Target, a PPC domain-containing protein from Actinoplanes: MHLIKVGKGDEVLGTVGEAVAELGITAAAITLIGAVQTATVSVMKKDDAQTDYLRTYDQPLELSGTGEVTDGKVHLHVTLYGEDFVTGGHLHAATVQDFFVHAYVNPLIIP

Starting antibody Fv, with heavy (H:) and light (L:) chains each numbered sequentially: VH: QVQLVQSGAEVKKPGSSVKVSCKASGGSLYNYAVIWVRQAPGQGLEWMGRIFPGIGFANYAQKFQGRVTITADKSTTTAYMELSSLRSEDTAVYYCARERDHYSGYYLEDWGQGTLVTVSS VL: DIQMTQSPSTLSASVGDRVTITCRASQSIFSYLAWYQQKPGKAPKLLIYKASTLQSGVPSRFSGSGSGTEFTLTISSLQPDDFATYYCQQGLRYPLTFGQGTKLEIK

A model of the two together, with the target as the first chain:
């Protein structure tokens, strides 16, 4: 299992993706926990599963998530907790300002 | 779909800077990843960098690190690419495009019309 | 960086021909490959993503195949509108990188 730390000023998906590539990981499970200042996430449109609906937030948010590495590409689904709301979806980008995000990456052997 | 409209052609001297704009027609770039790609005359395409206007994060190809700055205005209707310390080899058409982060990888759609930047003495 | 190499650099063909353009990656990109068409004086246009998925509005005579390091773009029956330069692009890792292009000339 590998711990990837995302610190102040860094972008979560890009940092995890670069670390996974450096480690040569092509298949893995991921869990993450932390805090972000910004996030762009998508969900499927309610009437069309083939169309993404993107939303962007710029405020402090608690983050928890799960993801995977499939064919060398990192995919993350996150839940974000704000003062008065909860949101989430497929993570496209998020930045750390205060605190951190930690990603725990467990490589898999796929038959 | 989003339509991107870029600023007009520019002629610059070596050592100067250029700032190219990319405006979303009838909308906002708030939720999109916007990339910049250039194409020298008769050459292929080269990825320069990306911005997420809504989160204010940009990242750059190593080749351009230190010379390129990609920004967006506060209303997030326009993205900008500024390239400094221009050289003759920076002569190219500069494109903005919407980068899609799809389960199937990163790919580019909704391209701007391009901006020719000519660097000559 | 992942280097992308296209062949041939130039291809001459007649209307109605079946043409094939090849793209090779310096390391496995699995199926994270896109194809673009660019006409003179115009921006590139996305044709295919994920190696074989046709973008909406692209004629069915275009198809893509391959995985790993070798990919092909095929036009099953060449039309006059297909005269253009074609680029492949890997979409796995930054920086995103493109092949050098294949210019398709109609005889």
């Amino acid at each position: 299992m590998h711990l990837i730390k995302v610190g102040k000023g860094d972008e979560v998906l890009g940092t995890v993706g670069e670390a996974v590539a450096e480690l040569g990981i092509t298949a893995a499970a991921i869990t993450l926990i932390g805090a972000v200042q910004t996030a762009t996430v998508s969900v499927m449109k309610k009437d069309d599963a083939q169309t993404d609906y993107l939303r962007t937030y710029d405020q402090p948010l608690e983050l928890s998530g799960t993801g995977e590495v499939t064919d060398g590409k990192v995919h993350l689904h996150v839940t974000l907790y704000g003062e008065d709301f909860v949101t989430g979806g497929h993570l496209h980008a998020a930045t750390v300002q205060d605190f951190f995000v930690h990603a725990y990456v467990n490589p898999l052997i796929i038959p | 779909q989003v339509q991107l409209v870029q600023s007009g052609a520019e002629v610059k001297k070596p050592g100067s800077s250029v700032k190219v704009s990319c405006k979303a027609s009838g909308g906002s770039l708030y939720n999109y990843a916007v990339i910049w790609v250039r194409q020298a005359p008769g050459q292929g395409l080269e990825w320069m960098g990306r911005i997420f206007p809504g989160i204010g994060f940009a990242n750059y190809a190593q080749k351009f690190q230190g010379r390129v700055t990609i920004t967006a205005d506060k209303s997030t209707t326009t993205a900008y690419m500024e390239l400094s310390s221009l050289r003759s080899e920076d002569t190219a058409v500069y494109y903005c495009a919407r980068e899609r982060d799809h389960y199937s990888g990163y790919y580019l759609e909704d391209w701007g019309q391009g901006t020719l930047v000519t660097v000559s003495s | 960086d992942i280097q992308m190499t296209q062949s041939p650099s130039t291809l001459s063909a007649s209307v109605g021909d079946r043409v094939t353009i090849t793209c090779r990656a310096s390391q496995s990109i699995f199926s994270y490959l896109a194809w673009y068409q660019q006409k003179p004086g115009k921006a590139p246009k996305l044709l295919i993503y994920k190696a074989s998925t046709l973008q909406s509005g692209v004629p069915s005579r275009f198809s893509g195949s391959g995985s790993g390091t070798e990919f092909t773009l095929t036009i099953s029956s060449l039309q006059p509108d297909d005269f253009a330069t074609y680029y492949c692009q890997q979409g796995l890792r930054y920086p995103l990188t493109f092949g050098q292009g294949t210019k398709l000339e109609i005889k």

All structures here were computed, and each outcome is a prediction about binding rather than a measurement.

## Step 1

H:Phe57Arg + H:Arg98Ala sharply reduced predicted binding. In the parent, the best design so far, H:Phe57 of CDR-H2 lay against target Glu11 and Thr95, while H:Arg98 only grazed target Leu54. The variant could not be placed reliably. Losing the ring was a plausible cause, although the edits were not separated.

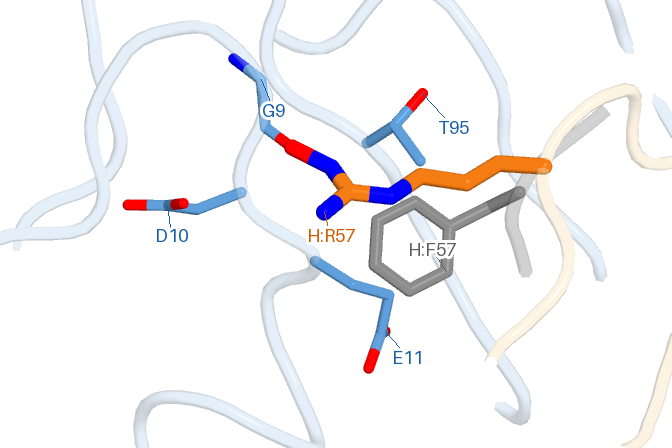
H:Phe57Arg near target Glu11 and Thr95, with the old side chain in gray, the new one in orange and target residues in blue. Throughout, dashed lines are the polar contacts of just the one model drawn; the description keeps to bonds found in a majority of the models.

## Step 2

With H:Tyr106Asp + L:Phe30Leu, predicted affinity fell steeply. H:Tyr106 of CDR-H3 had rested on target Lys73, and L:Phe30 of CDR-L1 on target Thr26 and Asp71. Aspartate could in principle pair with the lysine, but both aromatic surfaces were gone and no dependable binding arrangement emerged.

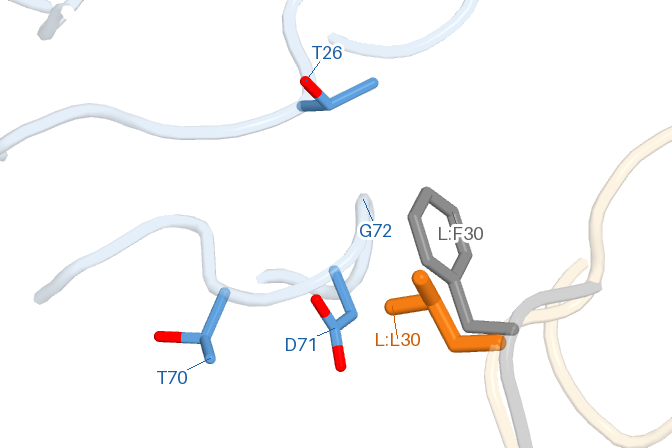
L:Phe30Leu, overlaid on the parent's pose, near target Thr26 and Asp71.

## Step 3

H:Phe57Leu alone was predicted to bind far worse, leaving the antibody's placement uncertain. Leucine is hydrophobic too, so the result suggested that target Glu11 and Thr95 needed the reach or flat face of the ring.

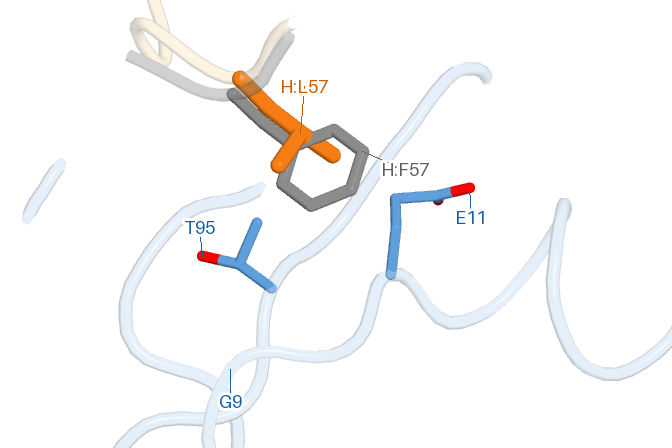
H:Phe57Leu beside target Gly9, Glu11 and Thr95.

## Step 4

H:Asp101Leu + L:Tyr32Phe was predicted to destabilize the complex severely. H:Asp101 had formed a salt bridge with target Lys73 and a hydrogen bond with target His92. L:Tyr32 had hydrogen-bonded to the backbone of target Thr70 while contacting Asp71 and Lys73. Neither new side chain could make such polar bonds, and the modelled arrangement became unreliable.

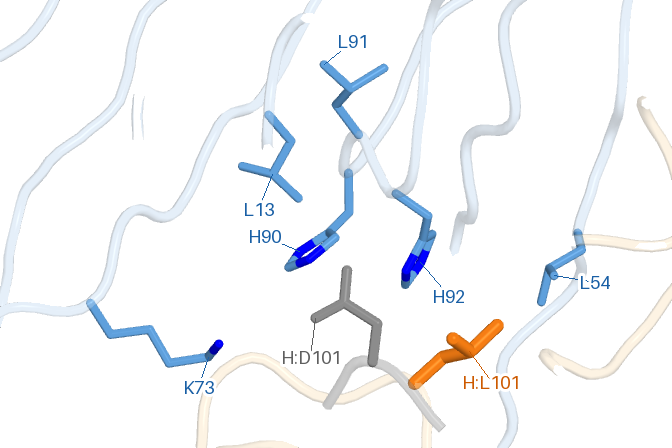
H:Asp101Leu near target Lys73, His90 and His92.

## Step 5

Predicted binding was greatly reduced by H:Asn31Tyr + L:Tyr32Phe. H:Asn31 of CDR-H1 had nestled against target Leu54 and Arg55 and hydrogen-bonded to Thr56, including its backbone. No clear docking remained. A bulky ring may have fitted poorly against this strand, but the missing L:Tyr32 hydroxyl could also have been responsible.

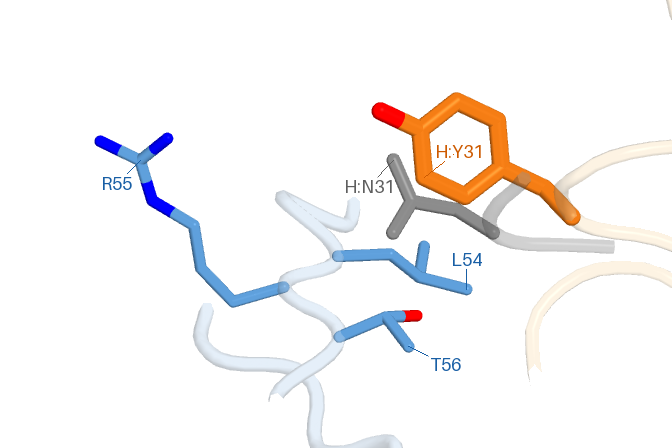
H:Asn31Tyr beside target Leu54, Arg55 and Thr56.

## Step 6

H:Gly54Ala + H:Asp101Ser was expected to reduce affinity drastically. H:Gly54 had only brushed target Thr56. Serine is polar but cannot replace the salt bridge from H:Asp101 to target Lys73, and alanine may have constrained CDR-H2. Without a trustworthy model of the complex, either explanation remained possible.

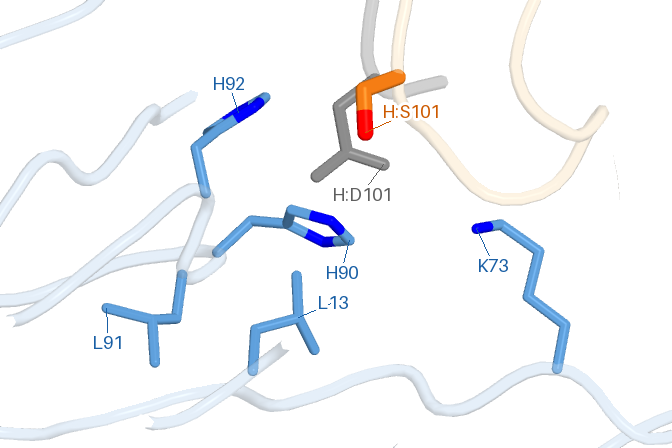
H:Asp101Ser near target Lys73, His90 and His92.

## Step 7

H:Arg100Phe + H:Tyr106Glu improved predicted binding and became the parent. H:Glu106 formed a salt bridge with target Lys73, where tyrosine had merely packed, although L:Leu92 lost its contact with that lysine. H:Phe100, like the arginine, hardly reached target Asp52. Charge pairing was the likelier benefit, but neither edit was tested alone. Aspartate in step 2 was shorter and came with a different partner edit.

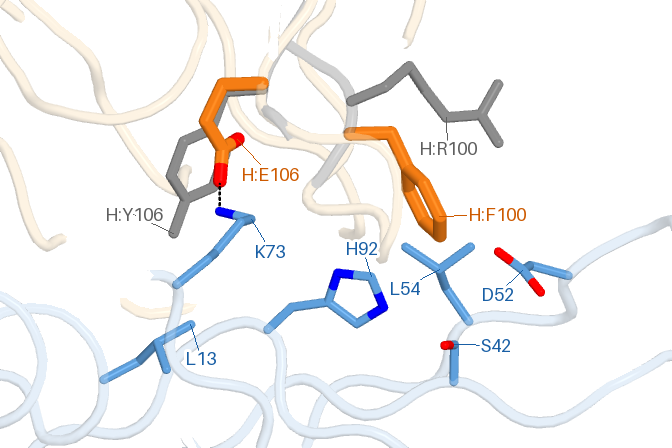
H:Tyr106Glu and H:Arg100Phe with target Asp52, Lys73 and His92.

## Step 8

Predicted affinity fell a long way with H:Asn31Leu + L:Phe30Tyr, and the binding position was unresolved. Leucine lacked the amide that suited H:Asn31 to hydrogen bonding with target Thr56. Tyrosine kept the ring facing target Thr26 and Asp71 but added a hydroxyl, whose separate effect was unknown.

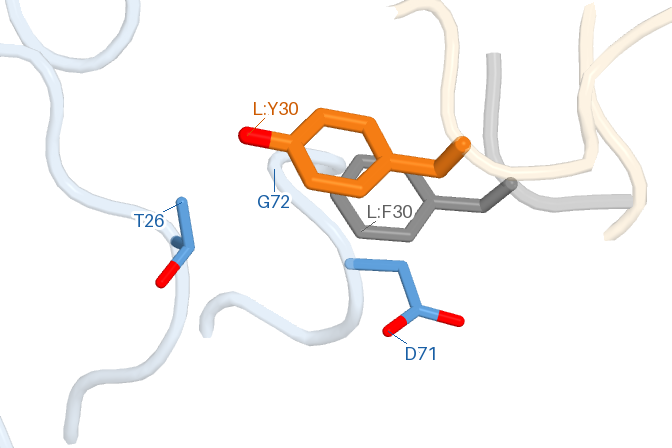
L:Phe30Tyr beside target Thr26, Asp71 and Gly72.

## Step 9

L:Phe30Asn + L:Gly91Ser was predicted to bind worse. L:Asn30 still touched target Asp71 but no longer reached Thr26. L:Ser91 gained a backbone hydrogen bond to target Lys73, which glycine had barely approached, and H:Tyr32 met target Leu54. These gains apparently did not make up for the smaller side chain at L:30.

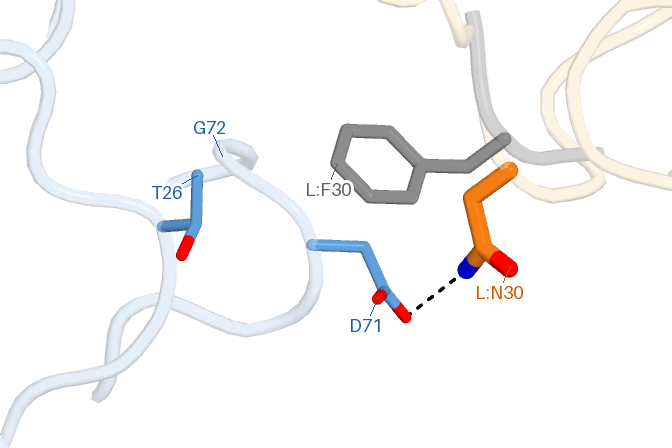
L:Phe30Asn beside target Thr26, Asp71 and Gly72.

## Step 10

Predicted affinity rose with H:Asn31Asp + L:Pro95Lys, and both edits were carried forward. H:Asp31, nearly asparagine's shape, preserved the packing on target Leu54 and the hydrogen bonding to Thr56. L:Lys95 of CDR-L3 just reached target Glu18, whereas proline had made no lasting contact.

Elsewhere, H:Tyr32 met target Leu54, H:Phe57 extended to target Asp10, and L:Leu92 made a backbone hydrogen bond to target Lys73. The benefit may have come from this wider settling and could not be assigned to either edit.

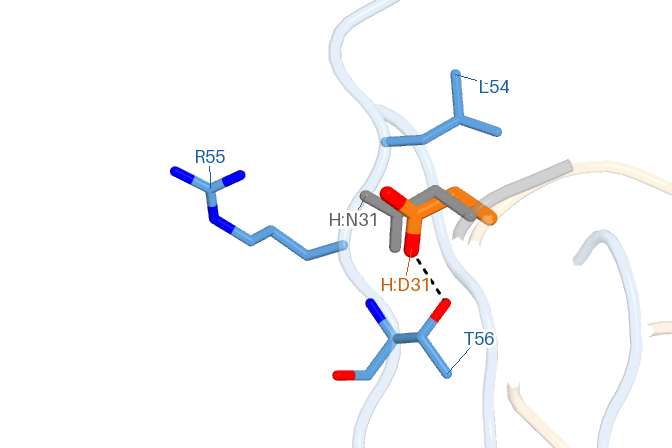
H:Asn31Asp beside target Leu54, Arg55 and Thr56.

## Step 11

H:Tyr103Pro left predicted binding essentially unchanged, and the parent was kept. This CDR-H3 tyrosine had packed against target His75 and His90 and hydrogen-bonded to His77 and His90, while proline made no steady contact. The contacts did not explain this tolerance; perhaps they contributed little, or a stiffer loop compensated.

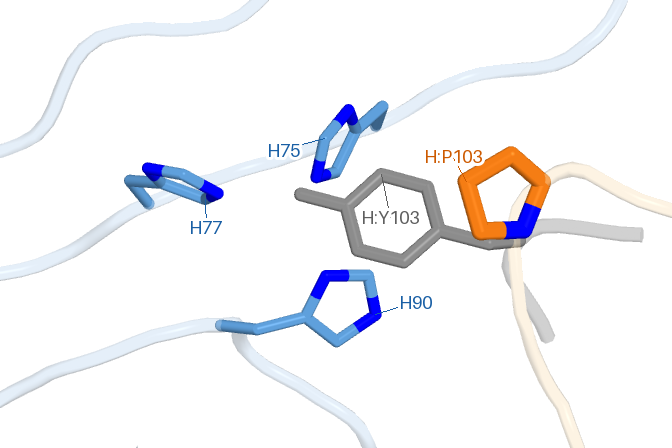
H:Tyr103Pro near target His75, His77 and His90.

## Step 12

H:Phe57Ile + H:His102Asn was expected to reduce affinity. H:Ile57 retained target Thr95 but lost Asp10 and Glu11. H:His102 had packed and hydrogen-bonded with target His92, whereas asparagine only skimmed target Lys73 and His75. Both smaller side chains gave up contacts, so both may have contributed.

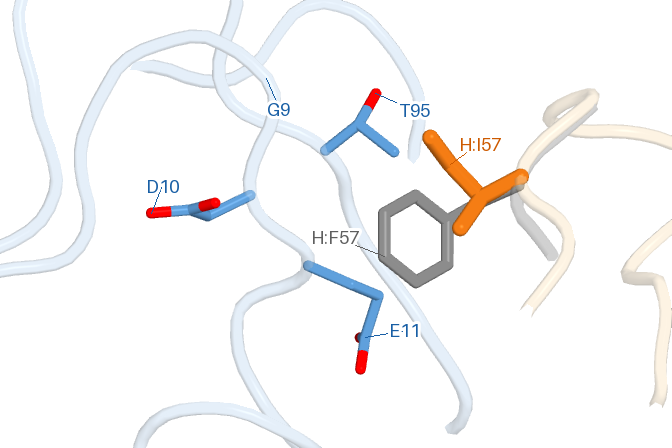
H:Phe57Ile near target Asp10, Glu11 and Thr95.

## Step 13

For H:Tyr103Leu + L:Tyr32Pro, predicted binding was heavily reduced, and no convincing complex formed. Since H:Tyr103 had been replaceable by proline, suspicion fell mainly on L:Pro32, though leucine was not tested alone. Proline removed the ring lying on target Asp71 and Lys73 and the hydroxyl suited to the Thr70 backbone, and may have distorted CDR-L1.

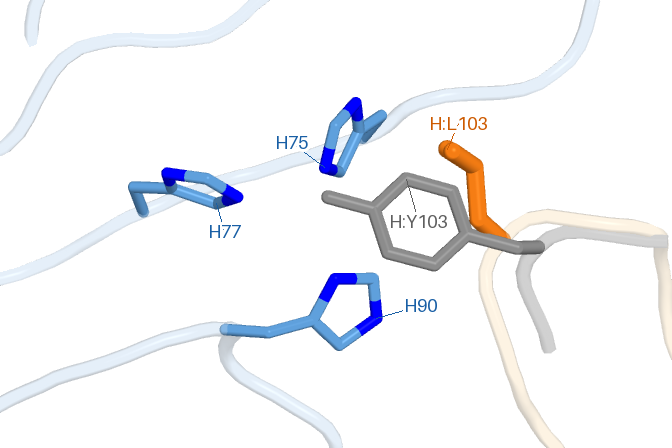
H:Tyr103Leu near target His75, His77 and His90.

## Step 14

L:Lys95Arg made no appreciable difference to predicted affinity, so lysine stayed. Arginine formed a salt bridge with Glu18 on the target's helix, which lysine had only grazed. The pairing may have gained little over the cost of shedding water and ordering a flexible side chain.

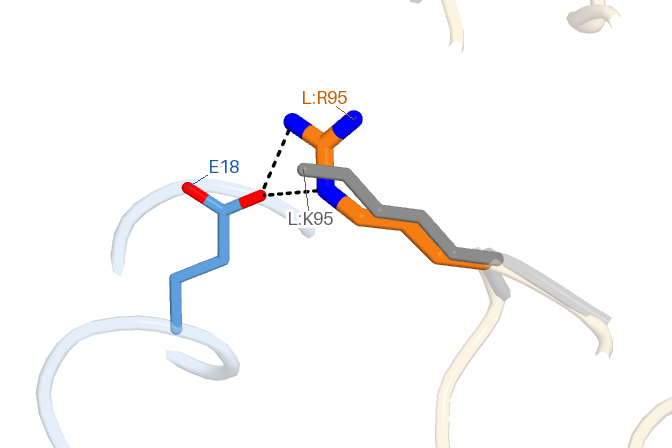
L:Lys95Arg beside target Glu18.

## Step 15

H:Gly54Pro + H:Ile55Leu was predicted to destabilize the complex greatly. H:Leu55 kept target Ala93 but lost Thr38, and H:Pro54 scarcely touched target Thr40 and Thr56. H:Tyr30 left target Thr56, while H:Asp31 lost target Leu54 and its bond to the Thr56 backbone. Reshaping CDR-H2 seemed to dislodge CDR-H1, outweighing new contacts of H:Phe52 with target Thr40 and L:Arg93 with target Glu22.

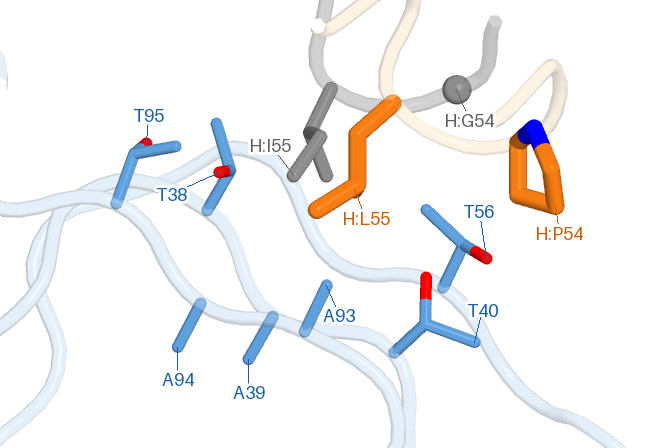
H:Ile55Leu and H:Gly54Pro near target Thr38, Thr40, Thr56 and Ala93.

## Step 16

H:Pro53Ile was expected to enhance affinity, and it entered the parent. Neither proline nor isoleucine made steady contact with the target, so the effect was presumably indirect, perhaps through the shape or internal packing of CDR-H2.

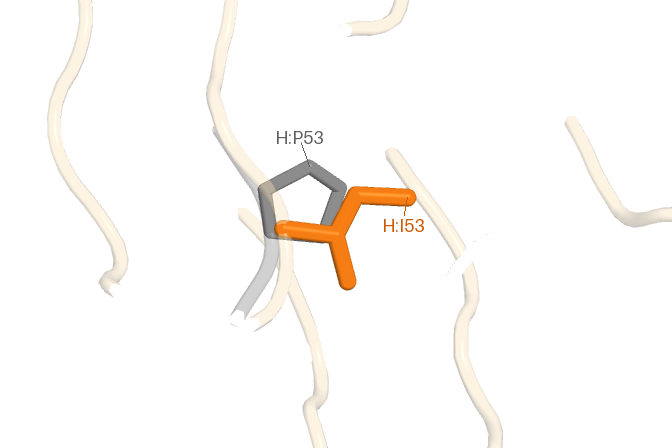
H:Pro53Ile, with no target residue close enough to be drawn.

## Step 17

With H:Gly54Gln, the antibody was predicted to bind much worse. Glutamine packed against target Thr56, which glycine had only brushed, but H:Tyr30 lost that same threonine. L:Tyr94 also lost its hydrogen bond to target Glu18, although L:Arg93 gained target Ala21. As with alanine and proline, the result suggested that this position needed glycine's small size or backbone freedom.

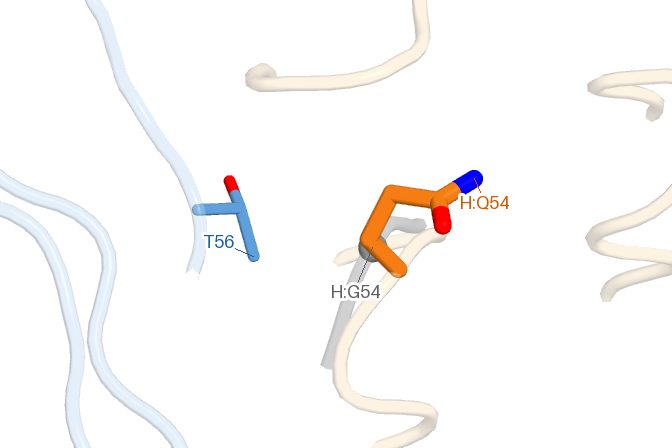
H:Gly54Gln beside target Thr56.

## Step 18

H:Phe57Asn + L:Arg93Tyr sent predicted affinity sharply down. H:Asn57 hydrogen-bonded to the backbone of target Gly9 and kept Glu11 but lost Asp10 and Thr95. L:Tyr93 packed on target Glu18 and Ala21, where arginine had barely touched Ala21.

H:Arg50 gained a salt bridge to target Glu11, and CDR-L1 added contacts with target Asp71 and Gly72. However, H:Asp31 lost its bond to the target Thr56 backbone, and L:Tyr94 its packing on target Glu18. The scattered gains apparently could not replace these contacts and the ring.

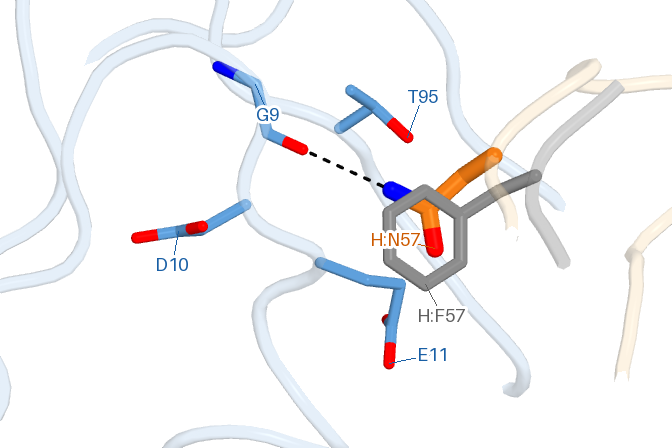
H:Phe57Asn near target Gly9, Asp10, Glu11 and Thr95.

## The resulting design

The best design came from step 16 and was predicted to bind far better than the start, with a confidently modelled interface. It carried H:Asn31Asp + H:Pro53Ile + H:Arg100Phe + H:Tyr106Glu + L:Pro95Lys.

Sequence: VH: QVQLVQSGAEVKKPGSSVKVSCKASGGSLYDYAVIWVRQAPGQGLEWMGRIFIGIGFANYAQKFQGRVTITADKSTTTAYMELSSLRSEDTAVYYCAREFDHYSGEYLEDWGQGTLVTVSS VL: DIQMTQSPSTLSASVGDRVTITCRASQSIFSYLAWYQQKPGKAPKLLIYKASTLQSGVPSRFSGSGSGTEFTLTISSLQPDDFATYYCQQGLRYKLTFGQGTKLEIK

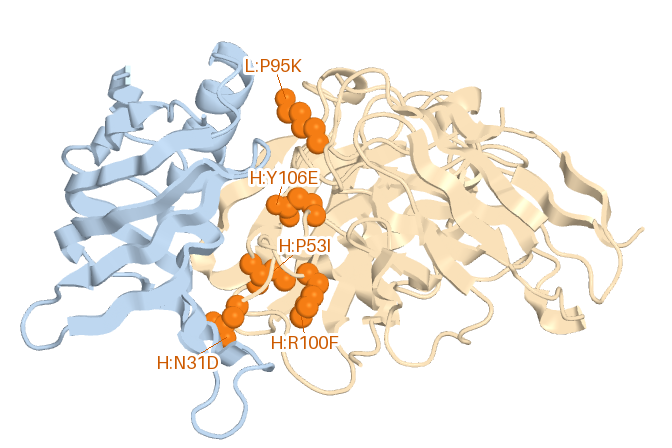
The whole final complex, with the target in pale blue, the binder in pale orange and side chains that differ from the start as orange spheres.

## What this target wants

The predictions favored phenylalanine at H:57 across target Asp10, Glu11 and Thr95, and a small hydrogen-bonding residue, aspartate or asparagine, at H:31 against target Thr56. They favored glycine at H:54 and isoleucine at H:53, the latter without direct contact.

Around target Lys73, the favored design placed glutamate at H:106, introduced together with H:Phe100. L:Phe30 covered target Thr26 and Asp71, and L:Tyr32 supplied a ring and a hydrogen bond to the target Thr70 backbone. H:Ile55, H:Asp101 and H:His102 also appeared worth keeping, though for all these positions the evidence came from paired edits.

The predictions argued against replacing the H:57 ring, adding a side chain at H:54, putting bulky or nonpolar residues at H:31, or removing the L:Tyr32 hydroxyl. They tolerated proline at H:103 and arginine at L:95, so visible contacts with the target's histidine cluster or Glu18 did not in themselves imply higher predicted affinity.